The target is a TfoX N-terminal domain-containing protein from Bacteroidota. Its site spans strands and loops, where methionines and aromatic side chains lie among lysines.

Target sequence: MKISLLKAFFAKFNSKNYFMAYSTDLADRIRERLSEVAGIEVSEKKMFSGLSFLVNGKMCINVSHDNLMCRYDPDLEEEVSEKNGFLPMMMKGKQLKGYCYVEPAGFQKPDDFEYWIKICLEYNSIAKASKKK

The starting binder is an antibody Fv: VH: EVQLVQSGAEVKKPGESLKISCKGSGYNDNPLYLGWVRQMPGKGLEWMGMIHIYYGDTRYSPSFQGQVTISADKSITTAYLQWSSLKASDTAMYYCARFSDWPDDDDPEPWGQGTLVTVSS VL: DIVMTQTPLSSPVTLGQPASISCRSSQSADDIFGFNSVSWLQQRPGQPPRLLIYKVDDRASGVPDRFSGSGAGTDFTLKISRVEAEDVGVYYCMQGYDFTITFGGGTKVEIK

Predicted complex (target, then binder):
Amino acid sequence: MKISLLKAFFAKFNSKNYFMAYSTDLADRIRERLSEVAGIEVSEKKMFSGLSFLVNGKMCINVSHDNLMCRYDPDLEEEVSEKNGFLPMMMKGKQLKGYCYVEPAGFQKPDDFEYWIKICLEYNSIAKASKKK
Amino acid sequence: EVQLVQSGAEVKKPGESLKISCKGSGYNDNPLYLGWVRQMPGKGLEWMGMIHIYYGDTRYSPSFQGQVTISADKSITTAYLQWSSLKASDTAMYYCARFSDWPDDDDPEPWGQGTLVTVSS
Amino acid sequence: DIVMTQTPLSSPVTLGQPASISCRSSQSADDIFGFNSVSWLQQRPGQPPRLLIYKVDDRASGVPDRFSGSGAGTDFTLKISRVEAEDVGVYYCMQGYDFTITFGGGTKVEIK
Repeated sequence: MKISLLKAFFAKFNSKNYFMAYSTDLADRIRERLSEVAGIEVSEKKMFSGLSFLVNGKMCINVSHDNLMCRYDPDLEEEVSEKNGFLPMMMKGKQLKGYCYVEPAGFQKPDDFEYWIKICLEYNSIAKASKKK
Repeated sequence: EVQLVQSGAEVKKPGESLKISCKGSGYNDNPLYLGWVRQMPGKGLEWMGMIHIYYGDTRYSPSFQGQVTISADKSITTAYLQWSSLKASDTAMYYCARFSDWPDDDDPEPWGQGTLVTVSS
Repeated sequence: DIVMTQTPLSSPVTLGQPASISCRSSQSADDIFGFNSVSWLQQRPGQPPRLLIYKVDDRASGVPDRFSGSGAGTDFTLKISRVEAEDVGVYYCMQGYDFTITFGGGTKVEIK
């Protein structure tokens, strides 16, 4: 296969992957890291523009476009809000504590990525289903 | 407070083009999907599609795919619904609403006030 | 495509009495995060729709507690424990887990 033909095929393949609205590299990175955790069941569910990783049947950490979407203990909000790449979850002008996005700058380094995985896993063990009010 | 403000009512003839708008105010730089919902006179609600204001990824209901164009201008937090050639059967009220795939988000809310489009000879 | 079938079409209710509206989906909706994605909307005469219930049973902000949602699998219910005059309107169920959003056909609640 000539180099020009391979590049054309790869460009066409990437054009078809244009319809995926989230980073598959980030999803693979999360999947690999969660596979190293003993004693948990992991499942994945597609979202409109992301991929949700459920641990023991509860949402733990997600990909949304190029960002992490994290669920953590709201009591950690002060610490978490100081982290590089932190974006508060804003719903109709109000912050939803215990949820955030993390931009790529906040998880490129292995130690930073590990921080987010760890706090999400720790909260997941005590997290409850959504409740009214 | 977050609000969605739609463009004013339109009276058009068959074959004319039209672009109506839905502008969000009070929003921050969070993910924001704006969707369009049609309500024909005396009928129920029909989801037409939605767009992520900032990333531009667009989803259409199968019934509306190829019938309308949904677009956005992120610099003014505005979504558009567009026809290249209106038909009398496009006469309806058109609402926009905020949608999300975020797990604890209470959507669709808020809703725009509606844009009445009348297409008649 | 998920079809949402709503019954009854019309629900005339004596003021102060309960109302119950059913919605059946053509396929079971899986929760993304352990929740069902079924929502209920209210549309009062001449007004835009308004969110009442999301994730099957969570009331939206400002919605009175006389409104409650329930259900699992394919069968979902909206209940109004005591209908008031302001509850007149059309109620819609909604789902969105399969990359598309679909509404039920609507149920008109009116005072008889």

Every structure and binding change here is computed, and none is measured. H: and L: mark the binder's heavy and light chains, unprefixed residues belong to the target, and numbering runs sequentially along each chain. Each variant is compared with the parent sequence, the best design so far.

Is binding gained or reduced with H:tyrosine 55 to leucine, H:serine 100 to threonine and L:aspartate 58 to glutamate? Greatly reduced, the model predicts. In the parent, H:Tyr55 rests against His65, while H:Ser100 only grazes Phe48 and L:Asp58 brushes Ser130 and Lys131. The variant cannot be placed reliably. Losing the aromatic ring may matter, but the three effects cannot be separated.

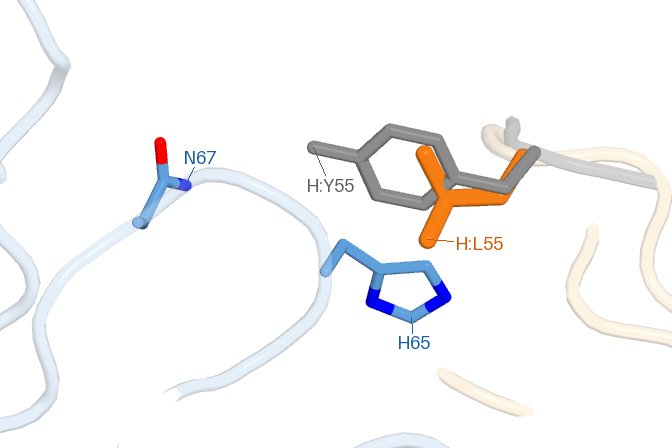
H:tyrosine 55 to leucine is overlaid on the parent's pose, with the old side chain gray, the new one orange, and target His65 and Asn67 blue. In every panel, a dashed line is a polar contact in that particular model; a bond that most other predictions lack is treated as absent in the text.

What does H:aspartate 106 to leucine do to affinity? It reduces predicted affinity. H:Asp106 forms a salt bridge with Lys92, and the variant has no dependable pose. Leucine is similar in size but uncharged, which suggests that the charge counts.

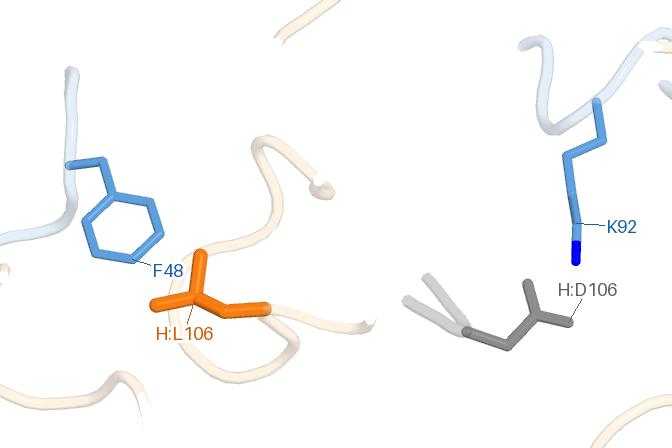
H:aspartate 106 to leucine is overlaid on the parent's pose, with target Phe48 and Lys92.

Is it favourable or unfavourable to combine H:aspartate 105 to tyrosine, H:glutamate 109 to tyrosine and L:aspartate 30 to glycine? Unfavourable for modelled binding. Beforehand, H:Asp105 lies against Met91, H:Glu109 skims Lys92, and L:Asp30 has no consistent partner. The new contacts are uncertain, though removing three acids plausibly weakens attraction to a lysine-rich site.

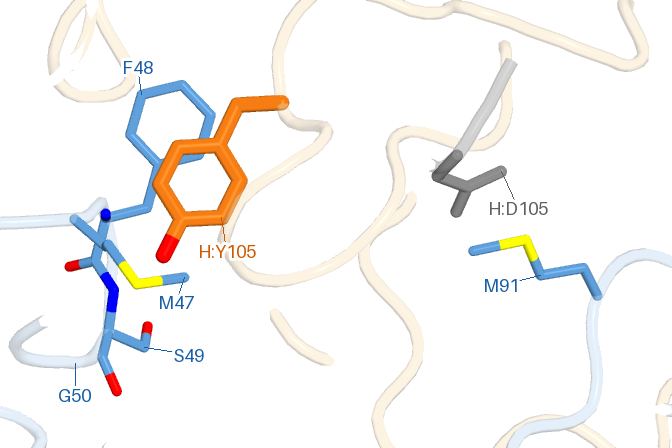
H:aspartate 105 to tyrosine is overlaid on the parent's pose, with target Met47, Phe48, Ser49 and Met91.

Could we call H:aspartate 101 to lysine a favourable change? No, it is predicted to be strongly unfavourable. H:Asp101 nestles against Met47 and Phe48 and hydrogen-bonds to the Ser49 backbone. A long, positive lysine probably cannot replace a short hydrogen-bond acceptor here, and no convincing complex emerges.

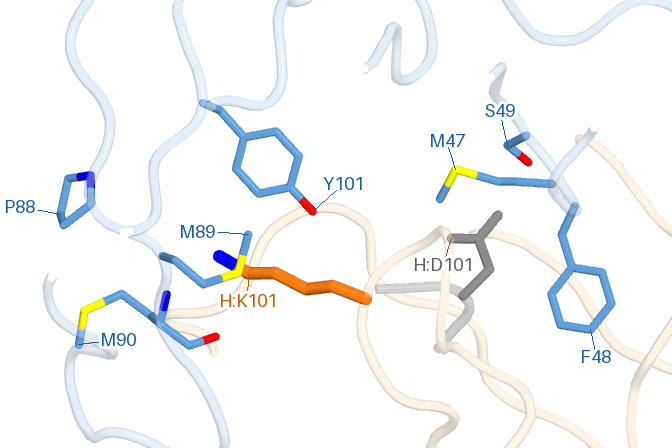
H:aspartate 101 to lysine is overlaid on the parent's pose, with target residues including Met47, Phe48 and Ser49.

Would the H:arginine 98 to glutamate variant bind less well than the parent sequence? Yes, less well, by prediction. An acid near Lys92 sounds attractive, but H:Arg98 lies against that lysine, and the shorter glutamate may lose this packing. Without a trustworthy pose, that remains an inference.

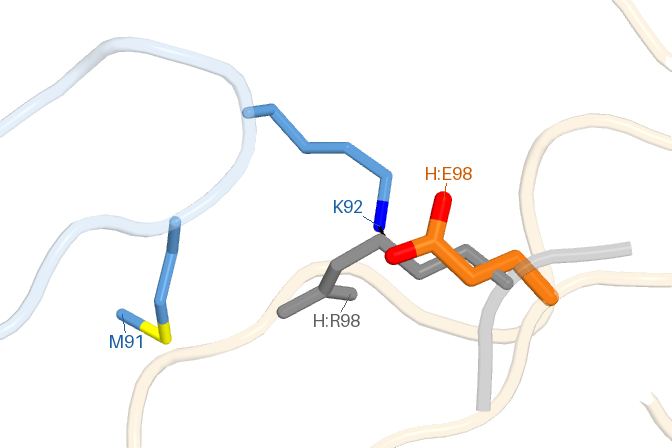
H:arginine 98 to glutamate is shown with target Met91 and Lys92.

Is binding gained or reduced with H:aspartate 57 to threonine? Neither; predicted binding is about unchanged. Threonine keeps a hydrogen bond to His65 but gives up the one to Ser49 and the packing against Ala21. Light-chain contacts with Ser52 and Ser130 also disappear. A small polar residue seems sufficient, though the parent keeps its aspartate.

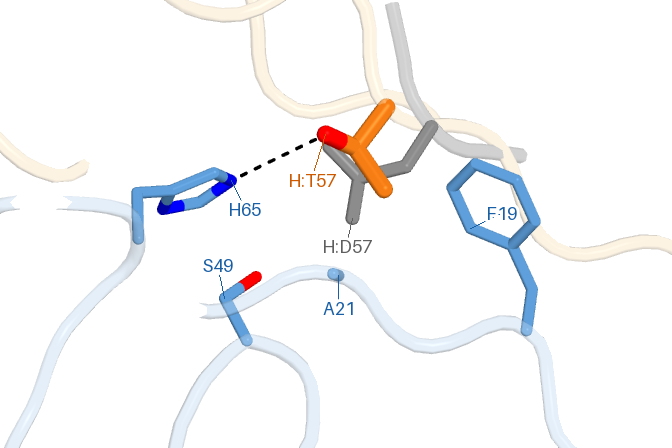
H:aspartate 57 to threonine is shown with target Phe19, Ala21, Ser49 and His65.

What does L:lysine 55 to glutamate do to affinity? It leaves computed affinity much as it is. A glancing contact with Ser130 becomes one with Lys131, without a salt bridge. Elsewhere, H:Asp57 gains packing against His65, while the first light-chain loop loses contacts with Lys45, Met47 and Ser52. The position seems too peripheral for its charge to matter much.

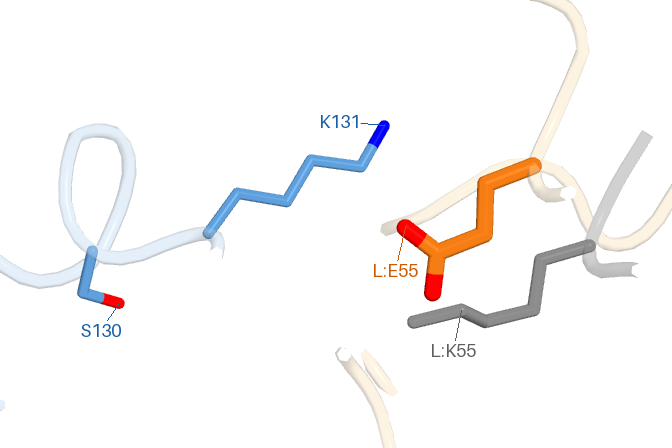
L:lysine 55 to glutamate is shown with target Ser130 and Lys131.

Is L:phenylalanine 35 to threonine favourable or unfavourable? Neither; it looks neutral in the model. Packing against Ser130 dwindles to a touch, and the pose shifts. L:Asp30 and L:Ile32 pick up Lys45, perhaps offsetting contacts lost by H:Pro31 and L:Phe33. The parent sequence stays.

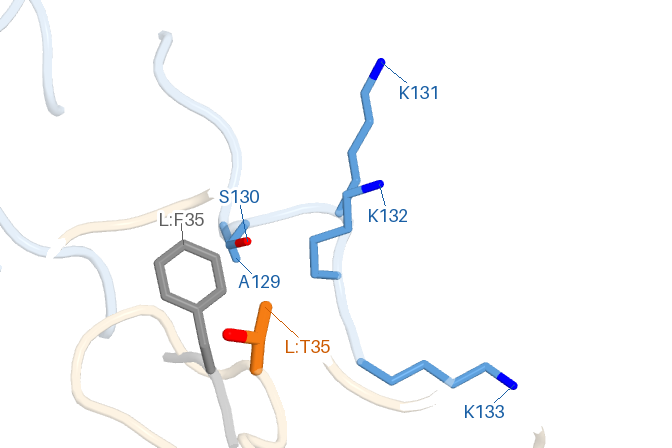
L:phenylalanine 35 to threonine is shown with target Ala129 through Lys133.

Would you say L:glycine 34 to phenylalanine is a favourable change? Yes, predicted binding improves, and this variant becomes the parent sequence. Glycine scarcely reaches Leu54, whereas the ring settles against Lys45, Ser52, Leu54 and Met59. Covering this largely nonpolar strand surface apparently outweighs what is lost as the pose shifts: the L:Asp31 backbone hydrogen bond to Lys45, and L:Phe33's contacts with Met47 and Ser52.

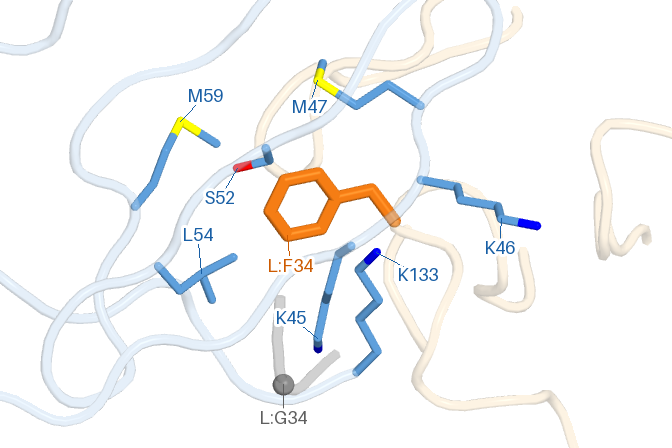
L:glycine 34 to phenylalanine is shown with the old binder overlaid on the new pose, near target Lys45, Ser52, Leu54 and Met59.

Would the H:arginine 98 to phenylalanine variant bind less well than this parent? Yes, it is expected to bind far less well, and its placement is unresolved. H:Arg98 packs against Lys92 despite their like charges. Since both an acid and an aromatic ring fare worse, arginine's flexible reach, or a role in shaping its loop, may outweigh the repulsion.

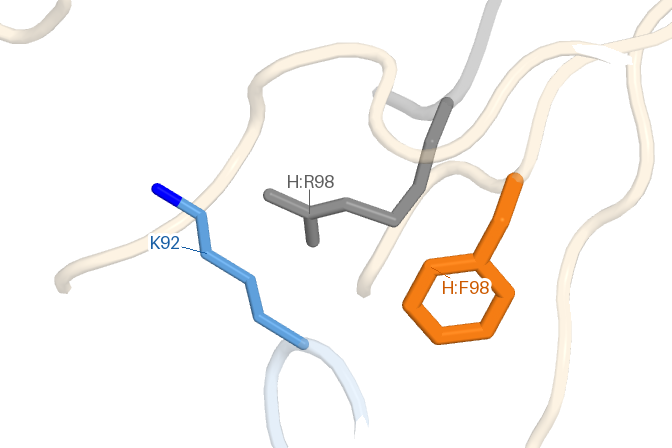
H:arginine 98 to phenylalanine is shown with target Lys92.

Is binding gained or reduced with H:proline 31 to aspartate? Gained, according to the model, and the mutation is carried forward. Aspartate preserves proline's packing against Tyr101 and adds a hydrogen bond to it, which proline's side chain cannot offer. Some benefit may arise elsewhere: H:Glu109 now forms a salt bridge with Lys92, L:Phe35 meets Met47, and L:Asp98 meets Lys16.

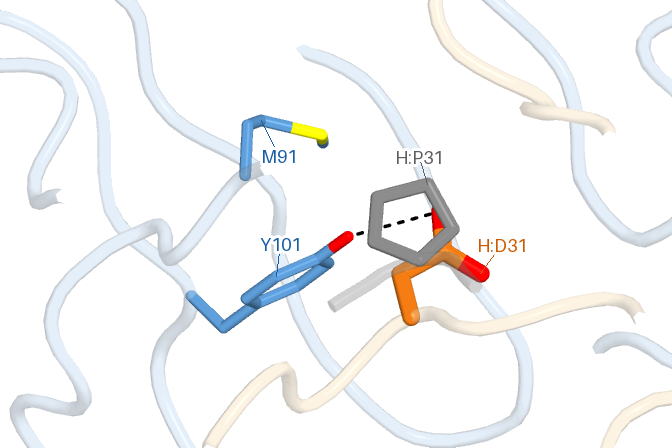
H:proline 31 to aspartate is shown with target Met91 and Tyr101.

What does L:isoleucine 32 to glycine do to affinity? Predicted affinity hardly moves, so the parent stays. L:Ile32 shares a backbone hydrogen bond with Lys46, while glycine merely brushes Glu44 and Lys45. H:Arg59 also loses its bond to the Phe48 backbone, and L:Asp98 leaves Lys16. The contacts do not explain why these losses cost so little.

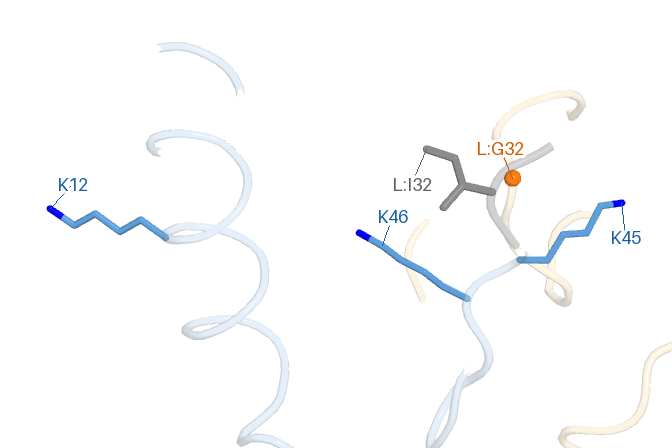
L:isoleucine 32 to glycine is shown with target Lys12, Lys45 and Lys46.

Is it favourable or unfavourable to combine H:histidine 52 to asparagine, H:tryptophan 102 to phenylalanine and H:glutamate 109 to serine? Favourable for predicted binding, and all three enter the parent sequence. H:Phe102 retains tryptophan's contacts with Met59, Met69, Met89, Met91 and Tyr99, and adds Leu96. H:Asn52 only grazes His65, where histidine packs, and H:Ser109 trades the Lys92 salt bridge for a faint touch.

The light chain rearranges too: the backbone bond to Lys46 passes from L:Ile32 to L:Phe33, L:Phe34 moves from Lys45 to Lys46, and L:Phe35 takes up Lys45. The smaller ring of H:Phe102 may suit its methionine-rich pocket, but no single mutation can claim the gain.

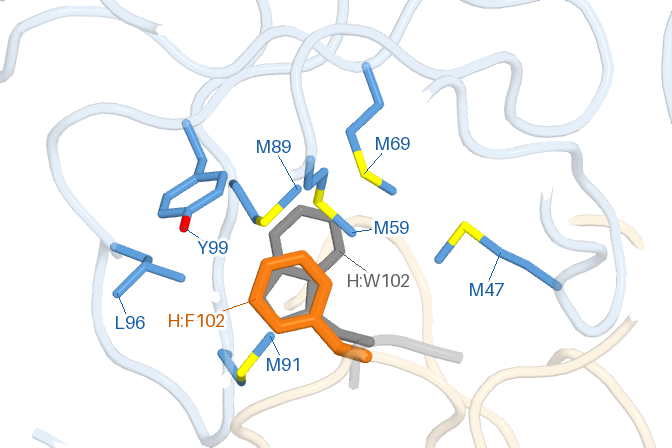
H:tryptophan 102 to phenylalanine is shown with target Met47, Met59, Met69, Met89, Met91, Leu96 and Tyr99.

Could we call H:aspartate 105 to tyrosine, on its own, a favourable change? No, the prediction is unfavourable. Tyrosine keeps the Met91 contact and adds Lys92, which also gains a hydrogen bond from the H:Ser109 backbone. However, L:Phe33 loses its backbone bond to Lys46, L:Phe34 leaves Lys46, and L:Phe35 leaves Lys45. Those losses, or the missing negative charge, may outweigh the local gain.

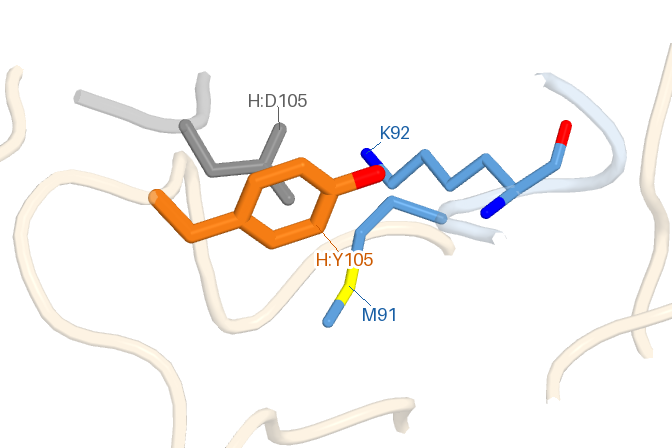
H:aspartate 105 to tyrosine is shown with target Met91 and Lys92.

The best design overall carries H:Asp31, H:Asn52, H:Phe102, H:Ser109 and L:Phe34. It has a confidently modelled interface and is predicted to bind far better than the start.

Its sequence: VH: EVQLVQSGAEVKKPGESLKISCKGSGYNDNDLYLGWVRQMPGKGLEWMGMINIYYGDTRYSPSFQGQVTISADKSITTAYLQWSSLKASDTAMYYCARFSDFPDDDDPSPWGQGTLVTVSS VL: DIVMTQTPLSSPVTLGQPASISCRSSQSADDIFFFNSVSWLQQRPGQPPRLLIYKVDDRASGVPDRFSGSGAGTDFTLKISRVEAEDVGVYYCMQGYDFTITFGGGTKVEIK

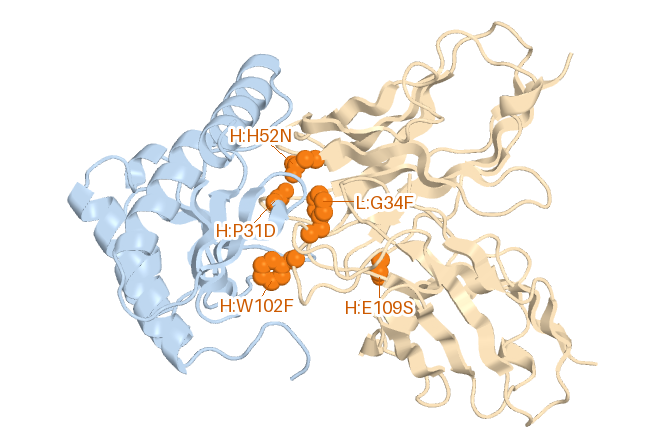
The whole final complex shows the target in pale blue, the binder in pale orange, and side chains that differ from the start as orange spheres.

So what does this target want from a binder? The predictions favour aromatic rings on its nonpolar surfaces: H:Phe102 among the methionines, and L:Phe34 and L:Phe35 along the strands. In the final pose, L:Phe34 rests on Lys46, and it is L:Phe35 that covers Met47, Ser52, Leu54 and Met59.

Around these, the predictions favour short acids, with H:Asp101 at the Phe48 loop, H:Asp105 beside Met91 and H:Asp106 paired with Lys92. H:Asp31 is also preferred to proline, although its Tyr101 bond does not persist in the final model. H:Arg98 is worth keeping and so, less certainly, is H:Tyr55, while H:Asp57, L:Ile32 and L:Lys55 each tolerate the replacement tried. What the predictions discourage is swapping H:Asp101, H:Asp105 or H:Asp106 for positive or hydrophobic side chains, and replacing H:Arg98 merely because it sits beside a like charge.